# Adenosylcobinamide kinase: a two-helix minibinder at a mixed site

The target is adenosylcobinamide kinase from an uncultured *Clostridium* species, an enzyme of cobalamin (vitamin B12) biosynthesis. The sequence used may be one domain of it.

Target sequence: MILITGGAFQGKRTYAMEHFQLTADDFVNGADCAEADLFQAKAVTDFQEYVRRVLKEGGDASTLAETLYTENPDILVITNELGSGVIPADPFDRQWREASGRAACDLAKYAVEVYRVVCGIGTVIKE

The binder is a 64-residue minibinder.

Starting design: HLTPDEKAIKVILEGQLAELVEEAKASGEYKEAIIILEQVKEFYKEYGVDLEKTIKEFKEELNN

Folding the sequences together gives this model.
């Protein structure tokens, strides 16, 4: 498992494609992928949106990182550091922010490499 | 002493905190930010990220 983190619009997907020699077709999107596609994909982008979908369905987000690692241990995961210039007033959006943040921490435990991308520049934070 | 995994988590948590602080300052929504910070402060403390100073500063902003 490889984890790529960073703020929105920092060039995480482009960095992943160049550094790990992936193409656009290698990615599923957390916002709309089927669970079966996630377990077979080479990479997933916007994993925080998959967390959102699980929460909206009343599911348990606390096990997502372990389940993904168990089912697809070689996946490259791209997730946002959540930020939009607005602090969520909606209790659900606060729950989502916390769940996504914890999921990133749990993924970092399973990942063999962790990268943080800022303005298209990747920094290794675990190897 | 933090393990390599704990150091990586600390960097992730520091990034998430920086985003929250920037959002709070940009929006003026310090009350909402304090709610989030209070909910997660014990988890952050586990990885050596102390939120008490940030919470205090945001409470002072509410009094202005």

The site combines three surfaces. A helical stretch from Arg94 to Lys109 offers basic residues (Arg94, Arg97, Arg102, Lys109), the acidic Glu98, and a small patch around Ala104 and Cys105. A loop from Glu81 to Ala89 adds glycines and the hydrophobic Val86, Ile87 and Pro88. Strand residues, among them Val114, Ile125 and Lys126, complete it.

Two binder helices cover this site. In helix 1 of the starting design, Asp5 forms a salt bridge with target Lys126, Leu20 meets Ile87 and Arg97, and Glu23 pairs with Arg97 beside the loop. In helix 2, Ile36 lies against Pro88 and Arg94, and Phe43 against Arg102 and Cys105.

Structures and changes in affinity alike are computed by a prediction model; nothing here has been measured in the lab. Each mutant is compared with the template, the best design so far.

## Ala26→Val

The first mutant changes one residue near the end of helix 1, Ala26→Val. Its predicted affinity is essentially unchanged, and the template stays as it is. Neither Ala26 nor Val26 has a steady contact with the target, which probably explains why the extra bulk matters little. Elsewhere, binder Gln16 loses its hydrogen bond to the backbone of target Gly101, at no visible net cost.

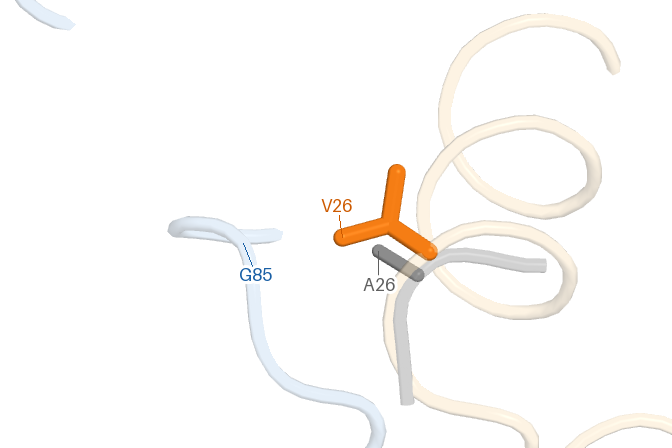
Ala26→Val, with the old side chain in gray, the new one in orange and target residue Gly85 in blue. The close-ups each come from a single predicted structure, whose polar contacts are dashed; only those that persist from model to model count as bonds in the text.

## Ala8→Val, Leu13→Phe and Glu29→Ser

This mutant combines Ala8→Val and Leu13→Phe in helix 1 with Glu29→Ser in the loop between the helices. Predicted affinity is lower, and the template is kept. In the template, Ala8 grazes Ile125 and Lys126, Leu13 sits against Cys105, and Glu29 hydrogen-bonds to the backbone of Ile87. The mutant's placement is too uncertain to read its new contacts, so the loss cannot be assigned to any one mutation.

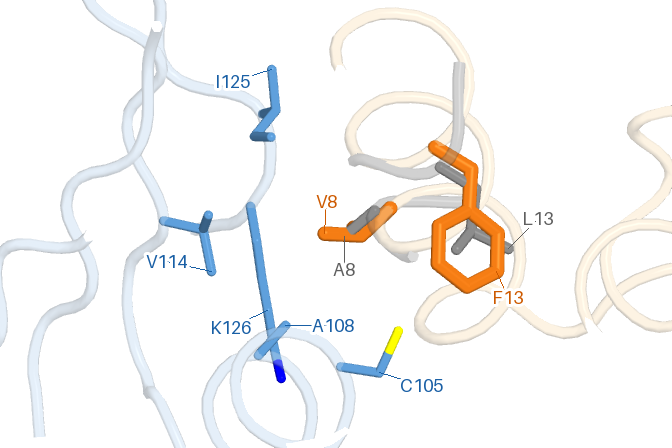
Ala8→Val and Leu13→Phe, with target residues Cys105, Ala108, Val114, Ile125 and Lys126.

## Ile9→Gln

Here a single mutation, Ile9→Gln, puts a polar side chain in helix 1. Predicted affinity is much higher, and Gln9 enters the template. Ile9 rests on target Cys105 and Lys109; Gln9 stays against Cys105 and adds a hydrogen bond to its backbone. Gaining a polar partner without leaving the surface is a likely reason for the improvement. Binder Gln39 also gains a hydrogen bond to the backbone of Arg94, while Gln16 loses its contact with Gly101.

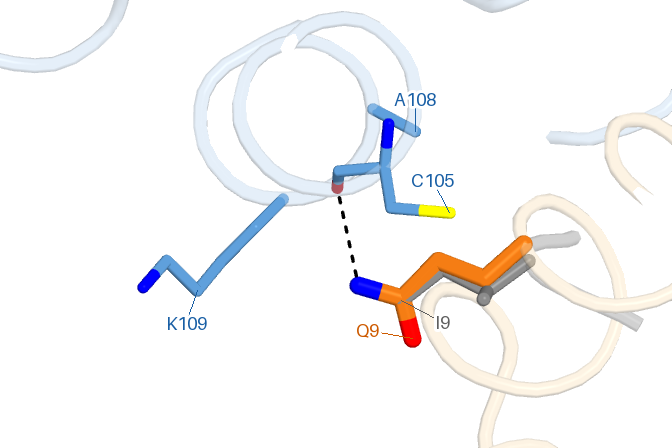
Ile9→Gln, with target residues Cys105, Ala108 and Lys109.

## Leu13→Phe and Ile35→Thr

Leu13→Phe returns, now with Ile35→Thr in helix 2. Predicted affinity is much lower, and both mutations are dropped. Leu13 touches Cys105 and Ile35 touches Arg94 in the template, but neither replacement has a reliably modelled position. Threonine is smaller and more polar than isoleucine, and phenylalanine bulkier than leucine; either change could hurt, and this pair does not separate them.

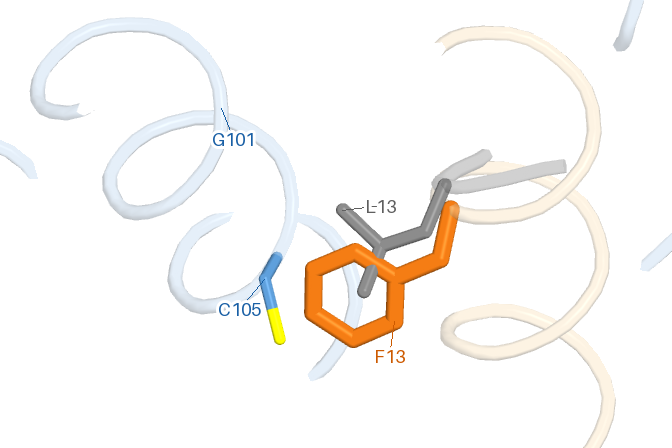
Leu13→Phe, with target residues Gly101 and Cys105.

## Ala8→Arg, Gly15→Ala and Glu19→Ser

Three helix 1 mutations come together: Ala8→Arg, Gly15→Ala and Glu19→Ser. Predicted affinity is much lower, and the template is unchanged. Ala8 lies against the hydrophobic Val114 and Ile125, Gly15 only grazes Glu81 and Arg116, and Glu19 sits near the like-charged Glu81. A long, charged arginine looks ill suited to the place Ala8 fills, but the mutant's pose is unreliable and the three effects remain entangled.

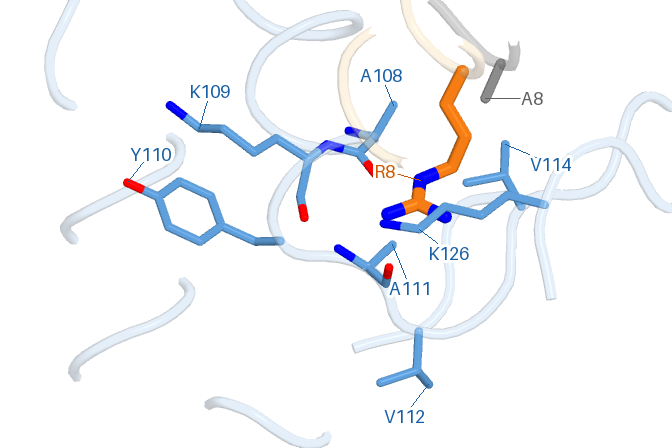
Ala8→Arg, laid onto the earlier design's pose, with target residues Ala108, Lys109, Tyr110, Ala111, Val112, Val114 and Lys126.

## Val11→Thr, Glu19→Asn and Ala26→Lys

Another helix 1 trio follows: Val11→Thr, Glu19→Asn and Ala26→Lys. Predicted affinity is higher, and all three mutations join the template. Thr11 keeps Val11's contact with Ile125, and Lys26, like Ala26, has no steady partner. The clearest change is at position 19, where a glutamate close to Glu81 becomes an asparagine that hydrogen-bonds to Glu81 and touches Gly83. Relief of like-charge repulsion may contribute, though the gain belongs to the set.

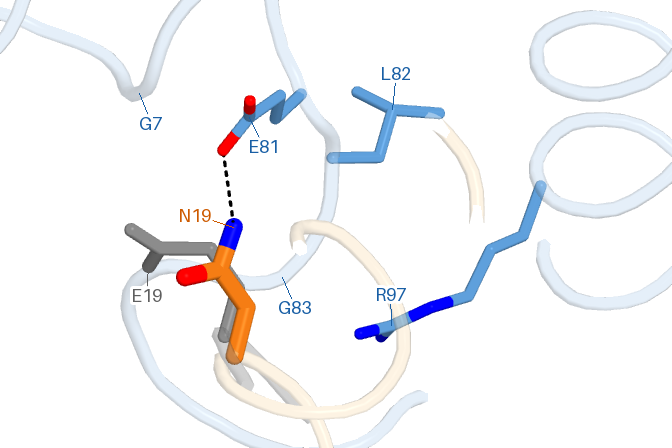
Glu19→Asn, with target residues Gly7, Glu81, Leu82, Gly83 and Arg97.

## Leu20→Val

This mutant makes one conservative change in helix 1, Leu20→Val. Predicted affinity is much lower, and Leu20 stays. Leucine sits firmly against Ile87, whereas the shorter valine makes only slight contact with Ile87 and Arg97. Binder Ile36 also loses its contact with Pro88. The missing reach probably leaves the hydrophobic loop poorly covered.

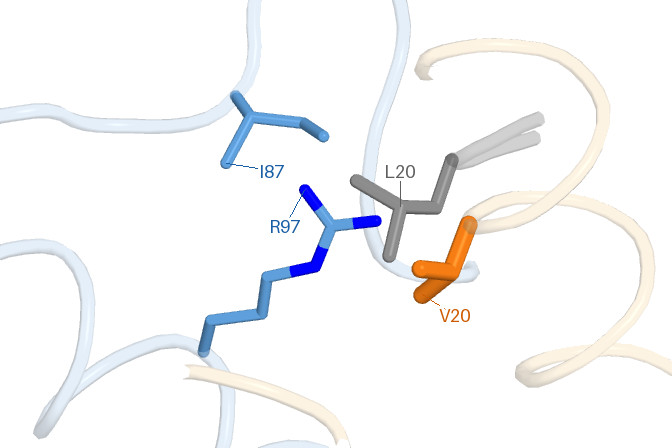
Leu20→Val, with target residues Ile87 and Arg97.

## Leu13→Ala and Gln39→Arg

Leu13→Ala in helix 1 is paired with Gln39→Arg in helix 2. Predicted affinity is much lower, and the template stands. Ala13 keeps only a trace of Leu13's contact with Cys105. Gln39 hydrogen-bonds to Glu98 and to the backbone of Arg94; Arg39 gives up the Arg94 contacts for a salt bridge with Glu98. That new charge pair evidently does not rescue the mutant, but which mutation does more harm is unresolved.

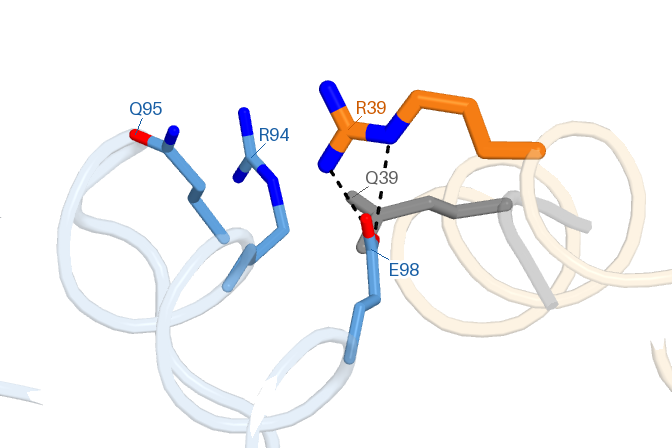
Gln39→Arg, with target residues Arg94, Gln95 and Glu98.

## Gln16→Gly and Ile36→Tyr

Gln16→Gly strips a side chain from helix 1, while Ile36→Tyr adds an aromatic ring to helix 2. Predicted affinity is higher, and both mutations are carried forward. Gln16 had rested on Glu81; with glycine there, the binder's own backbone hydrogen-bonds to Arg97. Tyr36 touches the same residues as Ile36: Pro88, Arg94 and Arg97. A larger aromatic surface beside proline and arginine may help, but the two contributions are not separated.

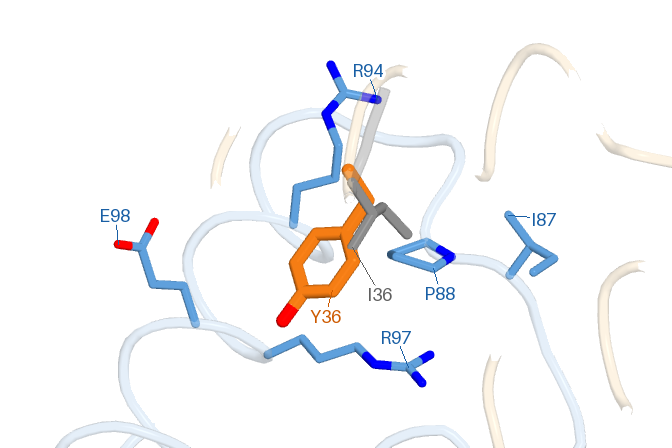
Ile36→Tyr, with target residues Ile87, Pro88, Arg94, Arg97 and Glu98.

## Phe43→Asp

One mutation in helix 2, Phe43→Asp, replaces a large aromatic residue with a small acid. Predicted affinity is much lower, and Phe43 is retained. Phe43 covers Gly101, Arg102 and Cys105. Asp43 forms a salt bridge with Arg102 but comes close to the like-charged Glu98 and loses the other contacts. The single salt bridge apparently does not repay the lost aromatic surface.

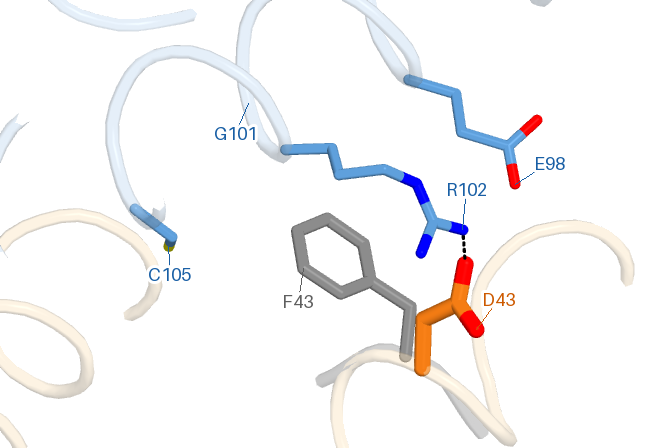
Phe43→Asp, with target residues Glu98, Gly101, Arg102 and Cys105.

## Ala8→Gln and Ala24→Leu

Two helix 1 alanines are enlarged, Ala8→Gln and Ala24→Leu. Predicted affinity is much lower, and neither mutation is kept. Ala8 nestles against Val114 and Ile125, and Ala24 brushes Ile87. The mutant's pose is not dependable, so its contacts say little; added bulk at either position may be the problem.

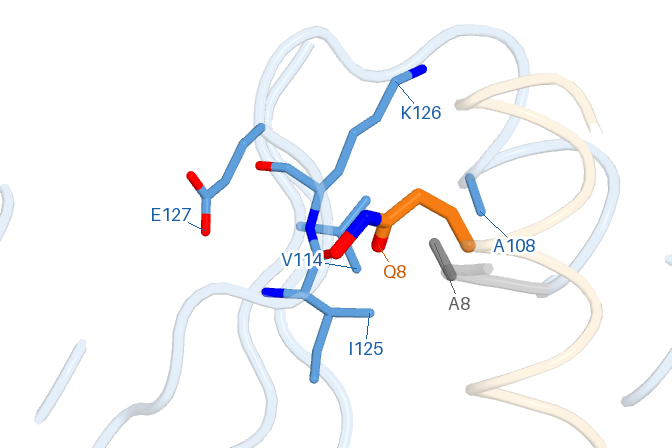
Ala8→Gln, with target residues Ala108, Val114, Ile125, Lys126 and Glu127.

## Gln9→His and Glu23→Lys

Both mutations fall in helix 1: Gln9→His, and the charge-reversing Glu23→Lys. Predicted affinity is much lower, and the template is unchanged. His9 keeps the hydrogen bond to the backbone of Cys105. Glu23, by contrast, loses its salt bridge with Arg97 and its hydrogen bond to the backbone of Gly85; Lys23 retains only Ile87. Placing a positive charge near Arg97 is the likelier cause, though His9 is not cleared.

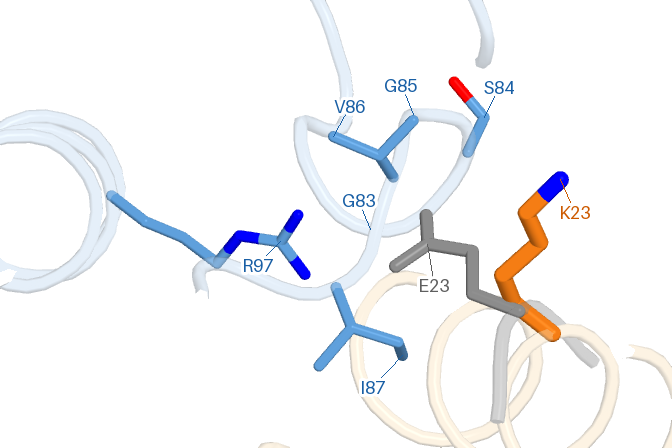
Glu23→Lys, with target residues Gly83, Ser84, Gly85, Val86, Ile87 and Arg97.

## Tyr36→Trp

Position 36 in helix 2 is tested alone with Tyr36→Trp. Predicted affinity is lower, and tyrosine remains. Trp36 keeps Pro88, Arg94 and Arg97 and adds contacts with Leu82 and Glu98, so the contacts do not explain the loss. They do show that touching more residues need not mean a better predicted interface.

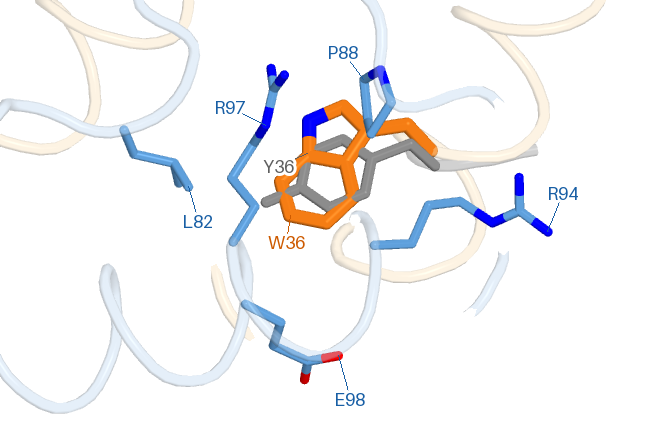
Tyr36→Trp, with target residues Leu82, Pro88, Arg94, Arg97 and Glu98.

## Asp5→Trp and Asn19→Arg

This helix 1 pair is Asp5→Trp and Asn19→Arg. Predicted affinity is lower, and the template holds. Trp5 lies against Lys109 and Lys126, but the salt bridge from Asp5 to Lys126 is gone. Arg19 swaps Asn19's contact with Gly83 for a salt bridge with Glu81 and a contact with Leu82. Losing the acid at position 5 may outweigh the new pairing, but the mutations are not tested apart.

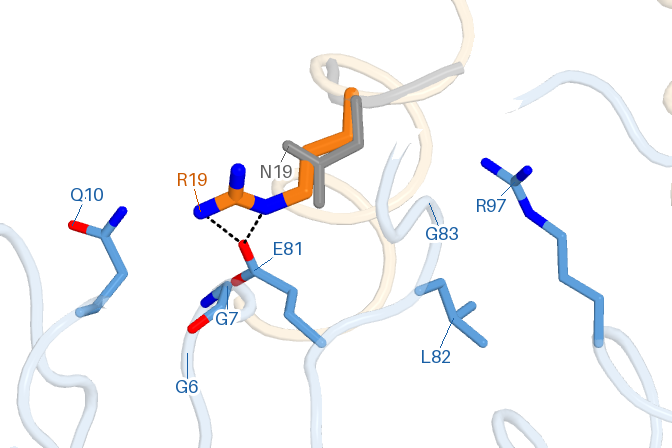
Asn19→Arg, with target residues Gly6, Gly7, Gln10, Glu81, Leu82, Gly83 and Arg97.

## Pro4→Trp, Asn19→Val and Glu32→Tyr

Pro4→Trp and Asn19→Val in helix 1 join Glu32→Tyr in helix 2. Predicted affinity is lower, and none of the three is kept. Trp4 gains contact with Ile125, Lys126 and Glu127, Val19 stays on Gly83, and Tyr32 adds Ile87 to Ala89. Meanwhile, Glu29 loses Ile87 and Tyr36 loses Pro88. The added bulk may disturb these neighbors, but no single mutation can be blamed.

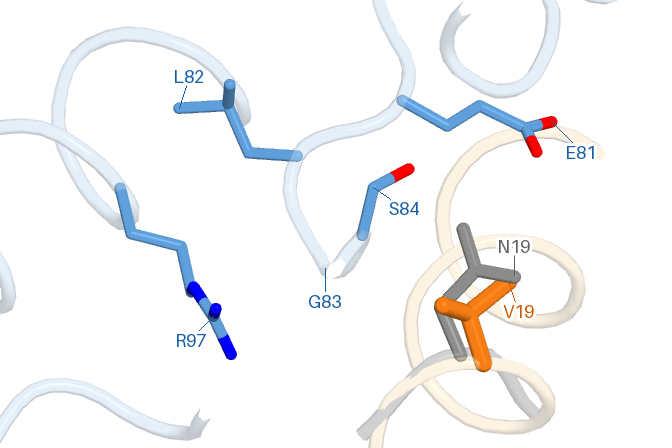
Asn19→Val, with target residues Glu81, Leu82, Gly83, Ser84 and Arg97.

## Ala8→Ser and Glu46→Asp

Two small changes are paired: Ala8→Ser in helix 1 and Glu46→Asp in helix 2. Predicted affinity is lower, and the template stays. Ser8 keeps Val114 but loses Ile125, while Asp46 loses Glu46's faint contact with Arg102. A polar group facing a hydrophobic patch is a plausible cost, though the shorter acid could also contribute.

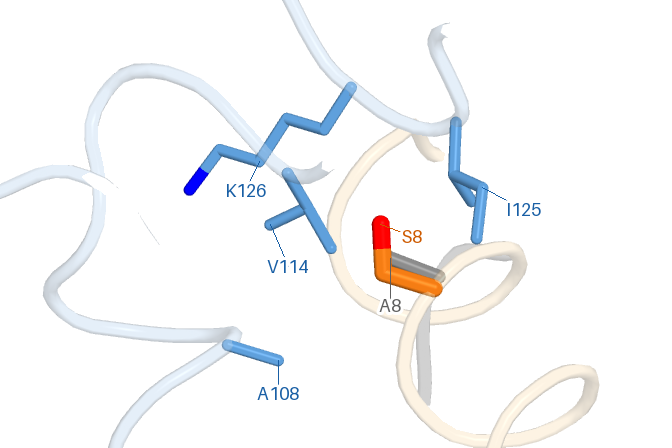
Ala8→Ser, with target residues Ala108, Val114, Ile125 and Lys126.

## Glu32→Ala, Ile35→Met and Gln39→Leu

Three helix 2 mutations arrive together: Glu32→Ala, Ile35→Met and Gln39→Leu. Predicted affinity is practically the same, and the template is not replaced. Ala32 still touches Ala89, and Met35 still touches Arg94. Leu39 loses the hydrogen bonds to Glu98 and the backbone of Arg94 but lies against Arg94. Retained contacts may balance the lost polar ones, though opposing effects could also be hidden within the set.

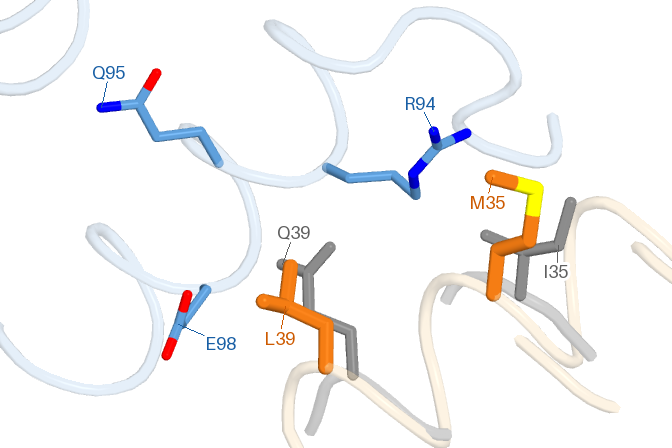
Gln39→Leu and Ile35→Met, with target residues Arg94, Gln95 and Glu98.

## Val40→Met

A single helix 2 mutation, Val40→Met, lengthens a hydrophobic side chain. Predicted affinity is lower, and Val40 stays. Both residues touch Glu98. The mutant even gains a salt bridge between binder Glu46 and target Arg102, while Ala8 loses Val114 and Glu29 loses Ile87. These mixed changes give no clear reason for the drop.

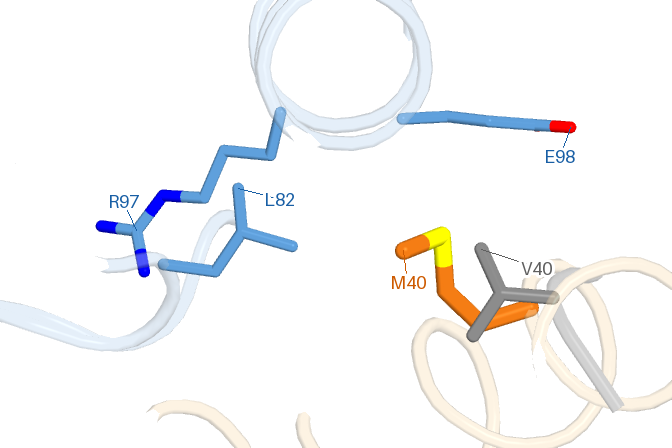
Val40→Met, with target residues Leu82, Arg97 and Glu98.

## The final design

The best design carries Ile9→Gln, Val11→Thr, Gln16→Gly, Glu19→Asn, Ala26→Lys and Ile36→Tyr. Its predicted affinity is much higher than that of the starting design, and its interface is modelled with confidence.

Final design: HLTPDEKAQKTILEGGLANLVEEAKKSGEYKEAIIYLEQVKEFYKEYGVDLEKTIKEFKEELNN

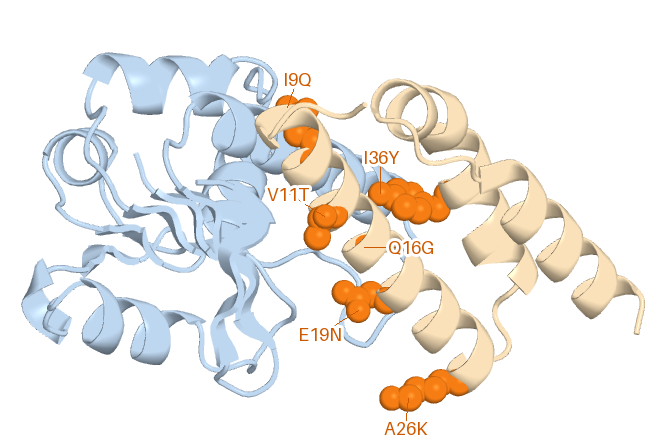
The whole final complex, with the target in pale blue, the binder in pale orange and the side chains that differ from the start as orange spheres.

## What this target wants from a binder

The predictions favor a polar residue at position 9 that can reach the backbone of Cys105 while staying against it; glutamine in place of isoleucine is the clearest single gain. They also favor leucine at 20 to cover Ile87, and phenylalanine at 43 over Gly101, Arg102 and Cys105. Shortening the first or replacing the second with an acid is costly even when tested alone.

At 36, tyrosine suits the Pro88, Arg94 and Arg97 surface, and tryptophan is predicted to be worse. Valine is preferred to methionine at 40. Glutamate at 23 matches Arg97, and a lysine there is best avoided, although it was tested only alongside another mutation.

Other lessons are more tentative. Alanine at 8 appears to fit the Val114 and Ile125 patch: valine, arginine, glutamine and serine all accompany losses, but always with other mutations. Leucine at 13 has similar support against phenylalanine and alanine. Asparagine at 19 and glycine at 16 belong to improved sets, and Asp5 offers a sensible partner for Lys126. Position 26 seems tolerant, as does the combined change at 32, 35 and 39.

Above all, the predictions favor matching the local surface over adding bulk or charge: several mutants gain contacts or salt bridges and still fall behind.